A minibinder against an Actinomycetes J domain-containing protein

The starting design is a 65-residue helical minibinder that lays its first and third helices against a J domain-containing protein from Actinomycetes. Every structure and outcome here is a computed view of the interface, not a laboratory measurement.

Target sequence: MTSDITWYDVLGVLPGALPDEIAEAWQARKDALLPGAFKGAPPKVLSVADRARKAVDEAWSVLADPAARVAYDVDMGFRRPGEGLAPPSSEPSEPNPSLSDGWTVADEEALEPYPGRPSRVLVPDVGGLFFRACDYVAARAGLNLEPIRLTAHPMPVEGLVVGQAPAPGERVHRDSTLTVQLWHPPEPEDQ

Starting binder: SGYLYNQLIKKIFSAQGKSGTPSEAIEALEKLLKEFRKLEKENPEEVKKAIKEAEEWIDYYKKQQ

Binder helix 1 crosses the target's strands, with Phe13 at its center. Helix 3 sets Trp57 and Tyr60 against target Pro42 and Trp183. Each mutant changes only the binder and is compared with the baseline, the best design so far. Substitutions carry forward only when a mutant becomes the baseline.

Mutant p.Lys10Glu + p.Glu53Ile + p.Tyr60Thr changes a contact with target Ala165, a salt bridge to Lys44 and a ring against Pro42 and Trp183, respectively. It is predicted to be strongly damaging. No reliable pose emerges, perhaps because charge pairing and aromatic packing disappear together.

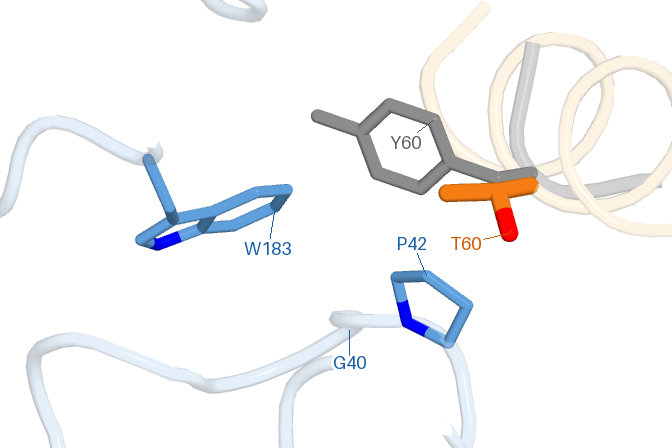
Binder p.Tyr60Thr near target Gly40, Pro42 and Trp183, with the old side chain gray, the new one orange and target residues blue. Dashes in these pictures mark polar contacts in a single prediction; the text follows the consensus of the predictions, so the two can differ.

In p.Asn6Ile + p.Gln16Val + p.Trp57His, Asn6 originally hydrogen-bonds to target Ala167 and Glu170, and Gln16 to Gln181, while Trp57 covers target Pro42, Val45, Leu150 and Trp183. The predicted effect is sharply negative, and placement becomes uncertain. Isoleucine and valine cannot form side-chain hydrogen bonds, and histidine probably covers the hydrophobic patch poorly.

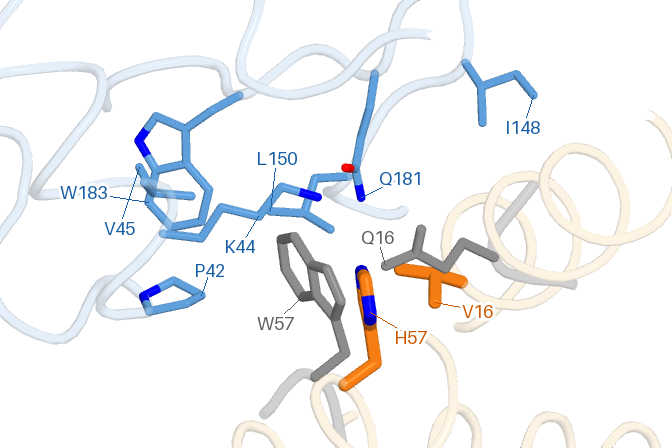
Binder p.Trp57His + p.Gln16Val near target Pro42, Val45, Leu150, Gln181 and Trp183.

Mutant p.Lys10Trp + p.Trp57Gly replaces the lysine on target Ala165 and the tryptophan over that same patch. It is predicted to be highly deleterious, with no dependable complex. Glycine plausibly leaves the patch bare, though the added bulk on helix 1 may also interfere.

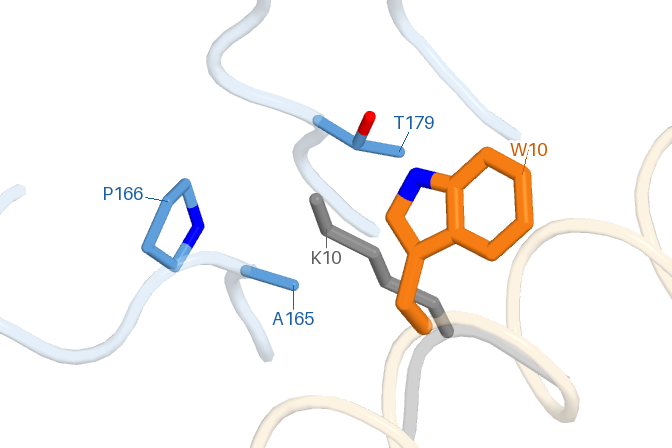
Binder p.Lys10Trp beside target Ala165, Pro166 and Thr179.

Mutant p.Gly2Asn + p.Ser14Lys alters a loop glycine grazing target Glu170 and a helix 1 serine without a steady partner. It is predicted to be beneficial and becomes the baseline. Asn2 still only grazes Glu170, but Lys14 forms a salt bridge with target Glu146, a likely contributor. Binder Lys10 also gains a hydrogen bond to the target's Thr177 backbone.

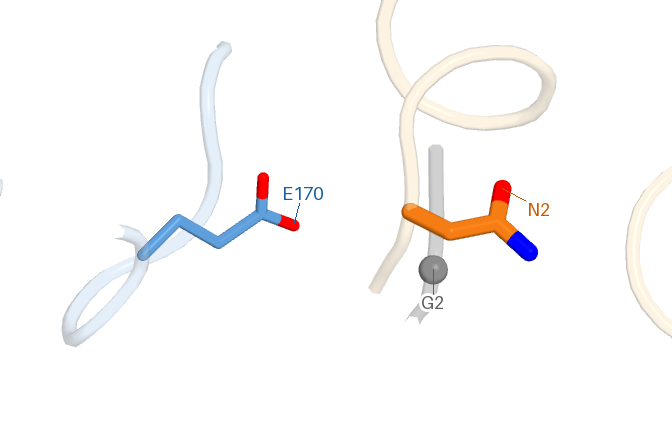
Binder p.Gly2Asn beside target Glu170.

In p.Phe13Ile + p.Phe36Asn + p.Lys63Arg, the old Phe13 rests on target Ile148, Gly163, Gln164, Thr179 and Gln181. Binder Phe36 (helix 2) and Lys63 (helix 3) have no lasting target contact. The predicted effect is positive, making this the baseline. Ile13 keeps target Ile148, Gln164 and Gln181, Arg63 hydrogen-bonds to the target's Gly40 backbone, and Asn36 stays off the interface. Binder Glu56 reaches target Pro43, while Lys10 loses its steady contacts. The compact isoleucine, the new hydrogen bond or both may help.

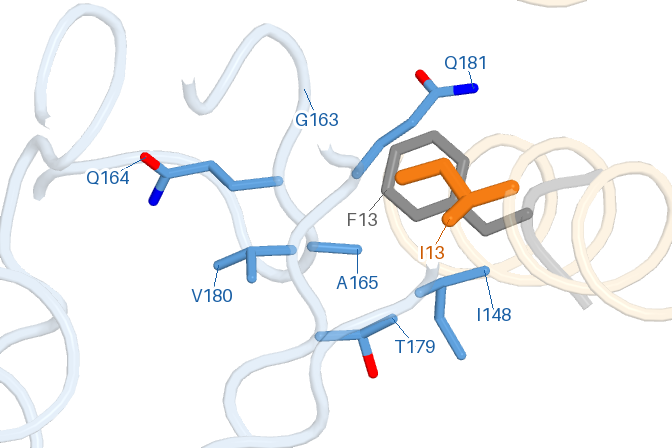
Binder p.Phe13Ile among target Ile148, Gln164, Thr179 and Gln181.

Mutant p.Lys10Gln + p.Ile12Met + p.Val47Leu replaces a lysine now only brushing target Glu146, Ala165 and Thr179, plus two helical residues outside the interface. It is predicted to be advantageous and takes over as baseline. Gln10 lies against target Thr179 and hydrogen-bonds to it, and binder Gln16 gains packing with target Leu150. An amide probably suits the threonine hydroxyl, although Met12 and Leu47, still without target partners, could act through the fold.

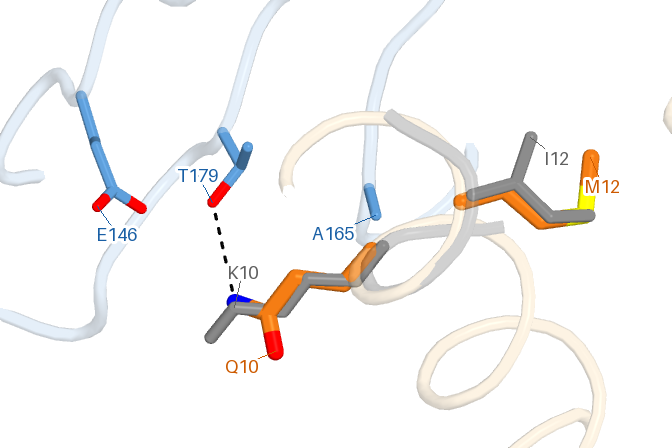
Binder p.Lys10Gln + p.Ile12Met with target Glu146, Ala165 and Thr179.

Mutant p.Asn6Ala + p.Gly17Arg + p.Lys18Val changes helix 1, where Asn6 touches target Pro166 and bonds to the Ala167 backbone, Gly17 skims target Ile148 and Arg149, and Lys18 has no partner. The predicted effect is strongly negative. Arg17 pairs with target Glu146, but the pose shifts, and binder positions 2, 6 and 10 lose their hydrogen bonds. The new salt bridge apparently cannot compensate.

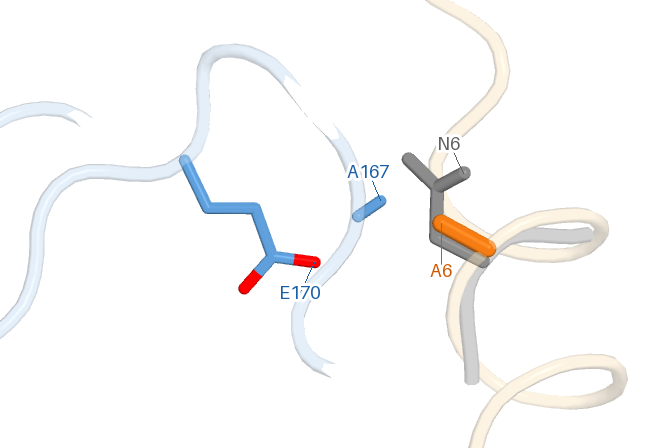
Binder p.Asn6Ala near target Ala167 and Glu170, with the old binder overlaid on the new pose.

Mutant p.Asn6Lys + p.Gly20Ala + p.Glu56Gln alters the same asparagine, a noncontacting loop glycine and the glutamate on target Pro43. It is predicted to be severely damaging. Gln56 retains its contact, but Lys6 touches target Ala167 without the backbone bond, and the pose again shifts. Asn6 may help hold helix 1 in register.

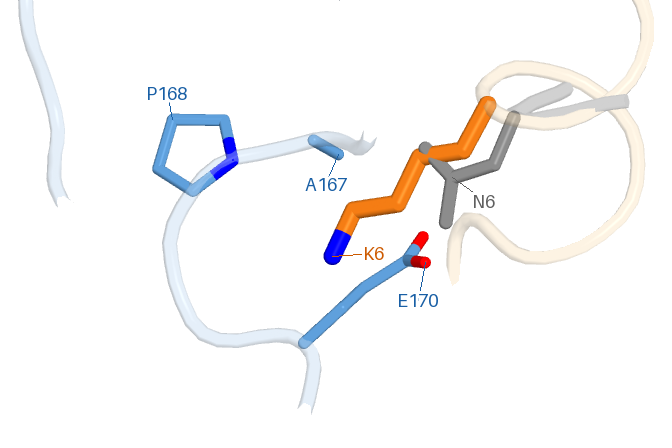
Binder p.Asn6Lys near target Ala167, Pro168 and Glu170, with the old binder overlaid on the new pose.

In p.Gly17Leu + p.Tyr60His + p.Arg63His, Gly17 starts close to target Ile148 and Arg149, Tyr60 covers target Gly40, Ala41, Pro42 and Trp183, and Arg63 bonds to Gly40. This is predicted to be highly deleterious, leaving no convincing pose. The histidines may be too short to preserve those contacts, and leucine may crowd the strand.

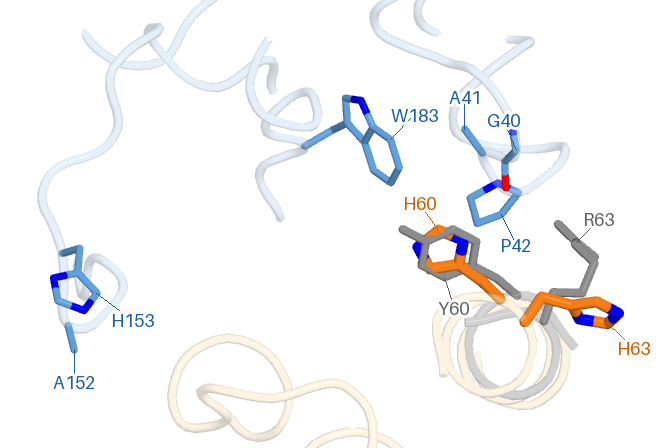
Binder p.Tyr60His + p.Arg63His near target Gly40, Ala41, Pro42 and Trp183.

Mutant p.Lys14Ser + p.Ser19Tyr exchanges the lysine engaging target Glu146 and Ile148, and a loop serine without contacts. Its predicted effect is negative. Ser14 only brushes the target, Tyr19 finds no partner, and binder Gln10 loses its hydrogen bond. This supports a useful role for the Lys14 salt bridge.

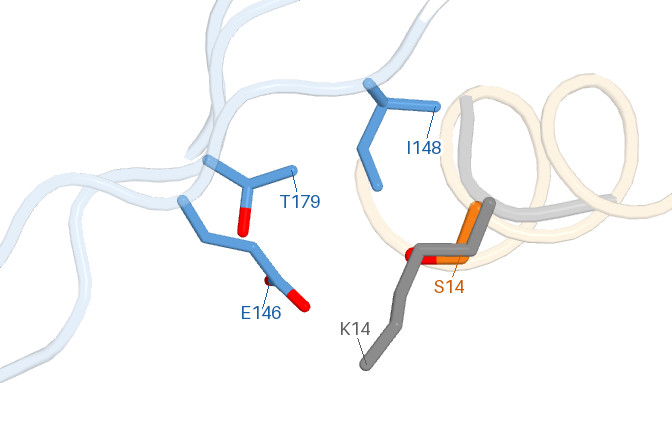
Binder p.Lys14Ser beside target Glu146, Ile148 and Thr179.

With p.Ile13Ala + p.Arg63Glu, the changes fall on the isoleucine against target Ile148, Gln164, Thr179 and Gln181 and the arginine bonded to Gly40. The pair is predicted to be very damaging. Ala13 retains only Ile148 and Gln181, and Glu63 cannot donate the hydrogen bond. Either loss could matter.

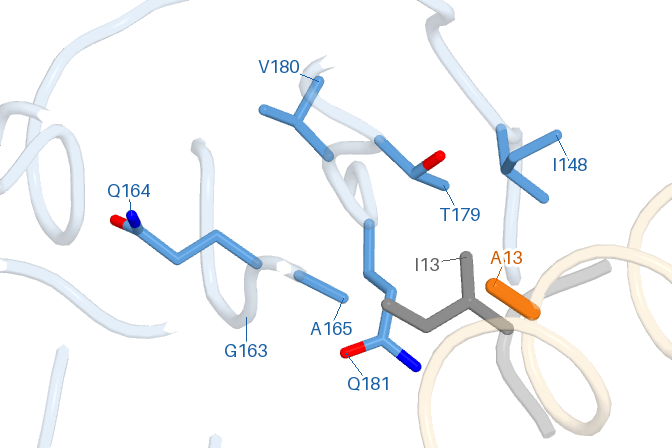
Binder p.Ile13Ala among target Ile148, Gln164, Thr179 and Gln181.

Mutant p.Gly17Gln + p.Ser19Leu + p.Glu56Tyr replaces the glycine near target Ile148, the free loop serine and the glutamate on target Pro43. The predicted effect is heavily negative. With no trustworthy pose, contacts cannot explain it, though added bulk at 17 or 56 is a possible cause.

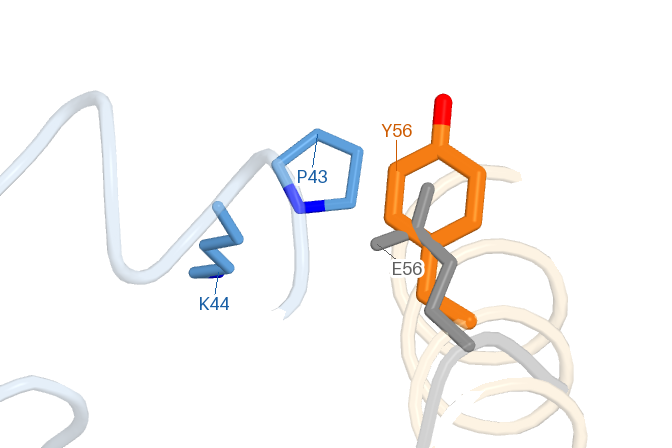
Binder p.Glu56Tyr beside target Pro43 and Lys44.

In p.Ile13Lys + p.Trp57Ile + p.Tyr60Thr, the isoleucine begins on the target's strands and both aromatics on target Pro42 and Trp183. The combination is predicted to be strongly deleterious. Placement becomes unreliable, probably because both helices surrender hydrophobic packing.

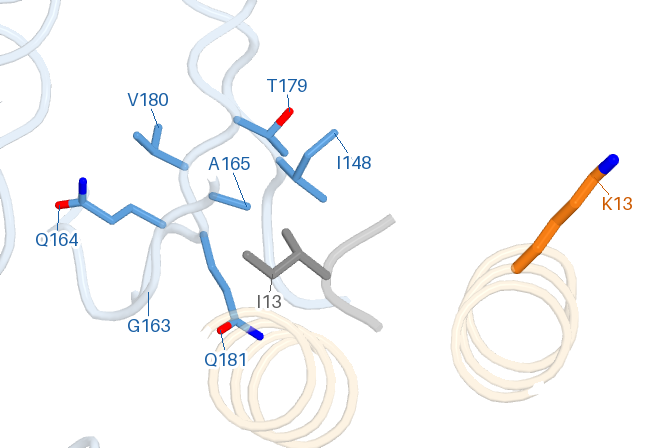
Binder p.Ile13Lys near target Ile148, Gln164 and Gln181, superposed on the baseline pose.

Mutant p.Asn2Asp + p.Ile13Lys + p.Tyr61Phe changes an asparagine now hydrogen-bonded to target Glu170, the same isoleucine, and a helix 3 tyrosine grazing target Leu150. A large negative effect is predicted, with no settled pose. Aspartate may repel Glu170, and lysine would put charge beside the target's nonpolar Ile148.

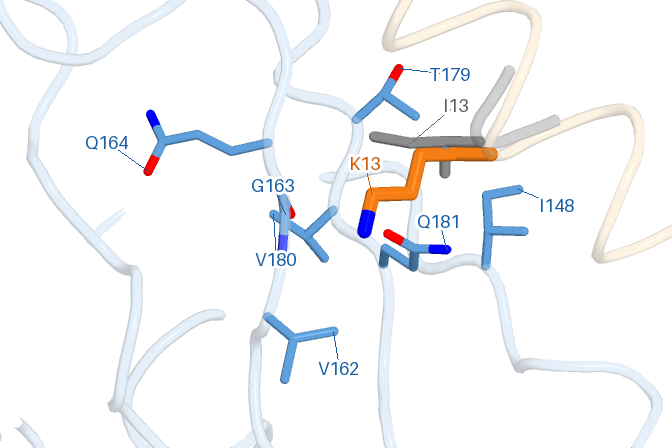
Binder p.Ile13Lys near target Ile148, Val162 and Thr179, superposed on the baseline pose.

For p.Asn2Gln + p.Ile9Phe + p.Lys14Arg, the original target partners are Glu170, Ala165, and Glu146 with Ile148, respectively. The mutant is predicted to be severely deleterious. Phe9 spreads over target Gly163, Gln164 and Ala165, and Arg14 keeps the salt bridge, but Gln2 loses the Glu170 bond and binder Asn6 trades its Ala167 bond for one to Glu170. The larger side chains may disturb a close fit.

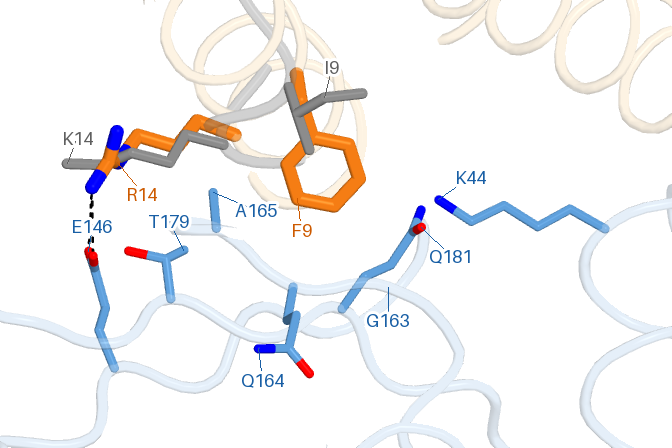
Binder p.Ile9Phe + p.Lys14Arg with target Glu146, Gly163, Gln164 and Ala165.

Mutant p.Ile13Val + p.Tyr61Ser shortens the isoleucine on the strands and the tyrosine near target Leu150. Its predicted effect is strongly negative. Val13 touches target Ile148, Ala165 and Gln181, Ser61 has no partner, and binder Asn6 and Ile9 lose contacts. Helix 1 may sit less well, though the tyrosine's removal could share responsibility.

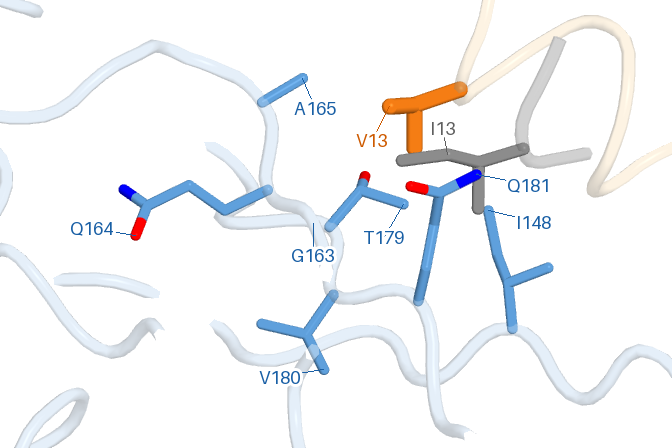
Binder p.Ile13Val among target Ile148, Ala165 and Gln181.

Mutant p.Gln10Tyr + p.Glu53Arg replaces the hydrogen-bond partner of target Thr179 and the salt-bridge partner of Lys44. It is predicted to be highly damaging, and no credible pose remains. Arginine likely repels Lys44, while tyrosine may be too bulky.

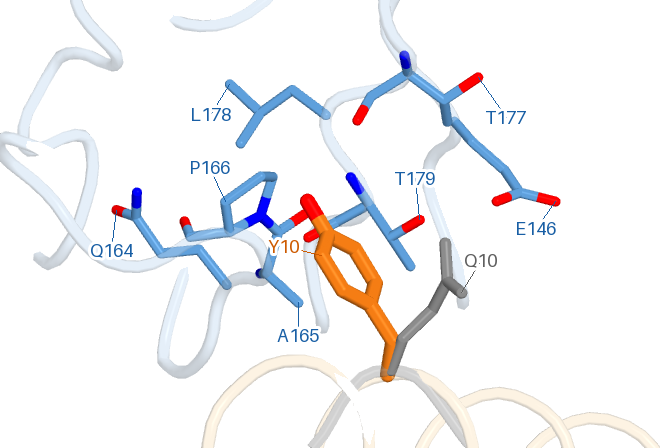
Binder p.Gln10Tyr near target Glu146, Ala165 and Thr179, superposed on the baseline pose.

Mutant p.Gln10Glu + p.Glu53Arg + p.Trp57Lys alters those same positions and the tryptophan on the hydrophobic patch. The predicted effect is sharply negative, with placement unresolved. Lost aromatic packing and new positive charges near target Lys44 are plausible causes.

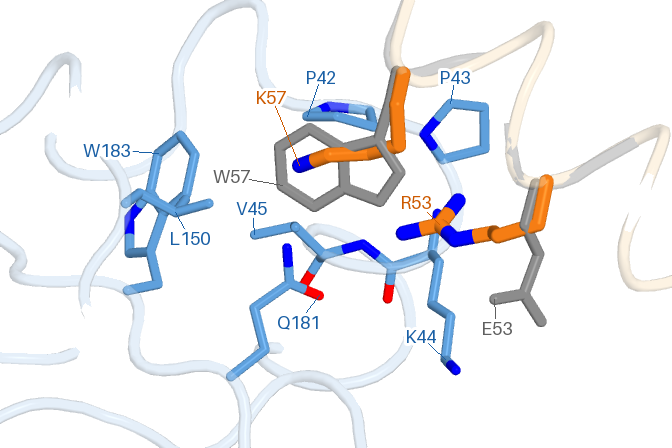
Binder p.Trp57Lys + p.Glu53Arg near target Pro42, Lys44, Val45 and Trp183, superposed on the baseline pose.

The best design overall carries p.Gly2Asn + p.Lys10Gln + p.Ile12Met + p.Phe13Ile + p.Ser14Lys + p.Phe36Asn + p.Val47Leu + p.Lys63Arg. It is predicted to be far better than the start, with a confidently modelled interface.

Final binder: SNYLYNQLIQKMIKAQGKSGTPSEAIEALEKLLKENRKLEKENPEELKKAIKEAEEWIDYYKRQQ

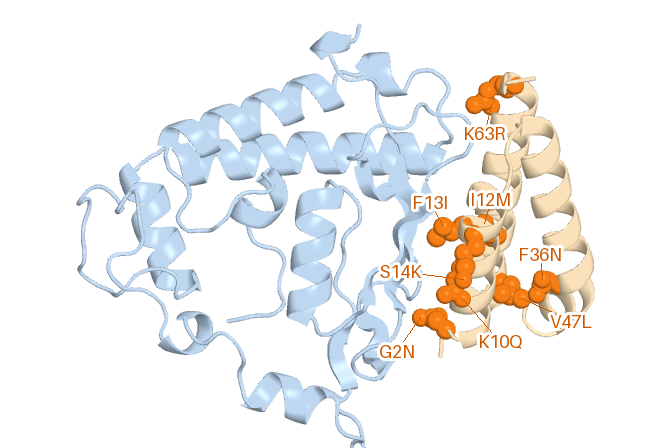
The final complex, with the target pale blue, the binder pale orange and side chains differing from the start as orange spheres.

The predictions favor two hydrophobic anchors: Ile13 against target Ile148 and the neighboring strands, and the large aromatics Trp57 and Tyr60 around target Pro42 and Trp183. Along helix 1, they favor neutral amides, with Asn2, Asn6 and Gln10 bonding to target Glu170, the Ala167 backbone and Thr179. Charged residues complete the interface, with binder Lys14 opposite target Glu146, Glu53 opposite Lys44, and Arg63 reaching the Gly40 backbone.

Because substitutions always come in groups, each preference is an inference. The predictions argue against shrinking or charging Ile13, replacing Asn6 or the aromatic anchors, adding bulk at binder positions 9, 10 or 17, and placing like charges opposite target Lys44 or Glu170.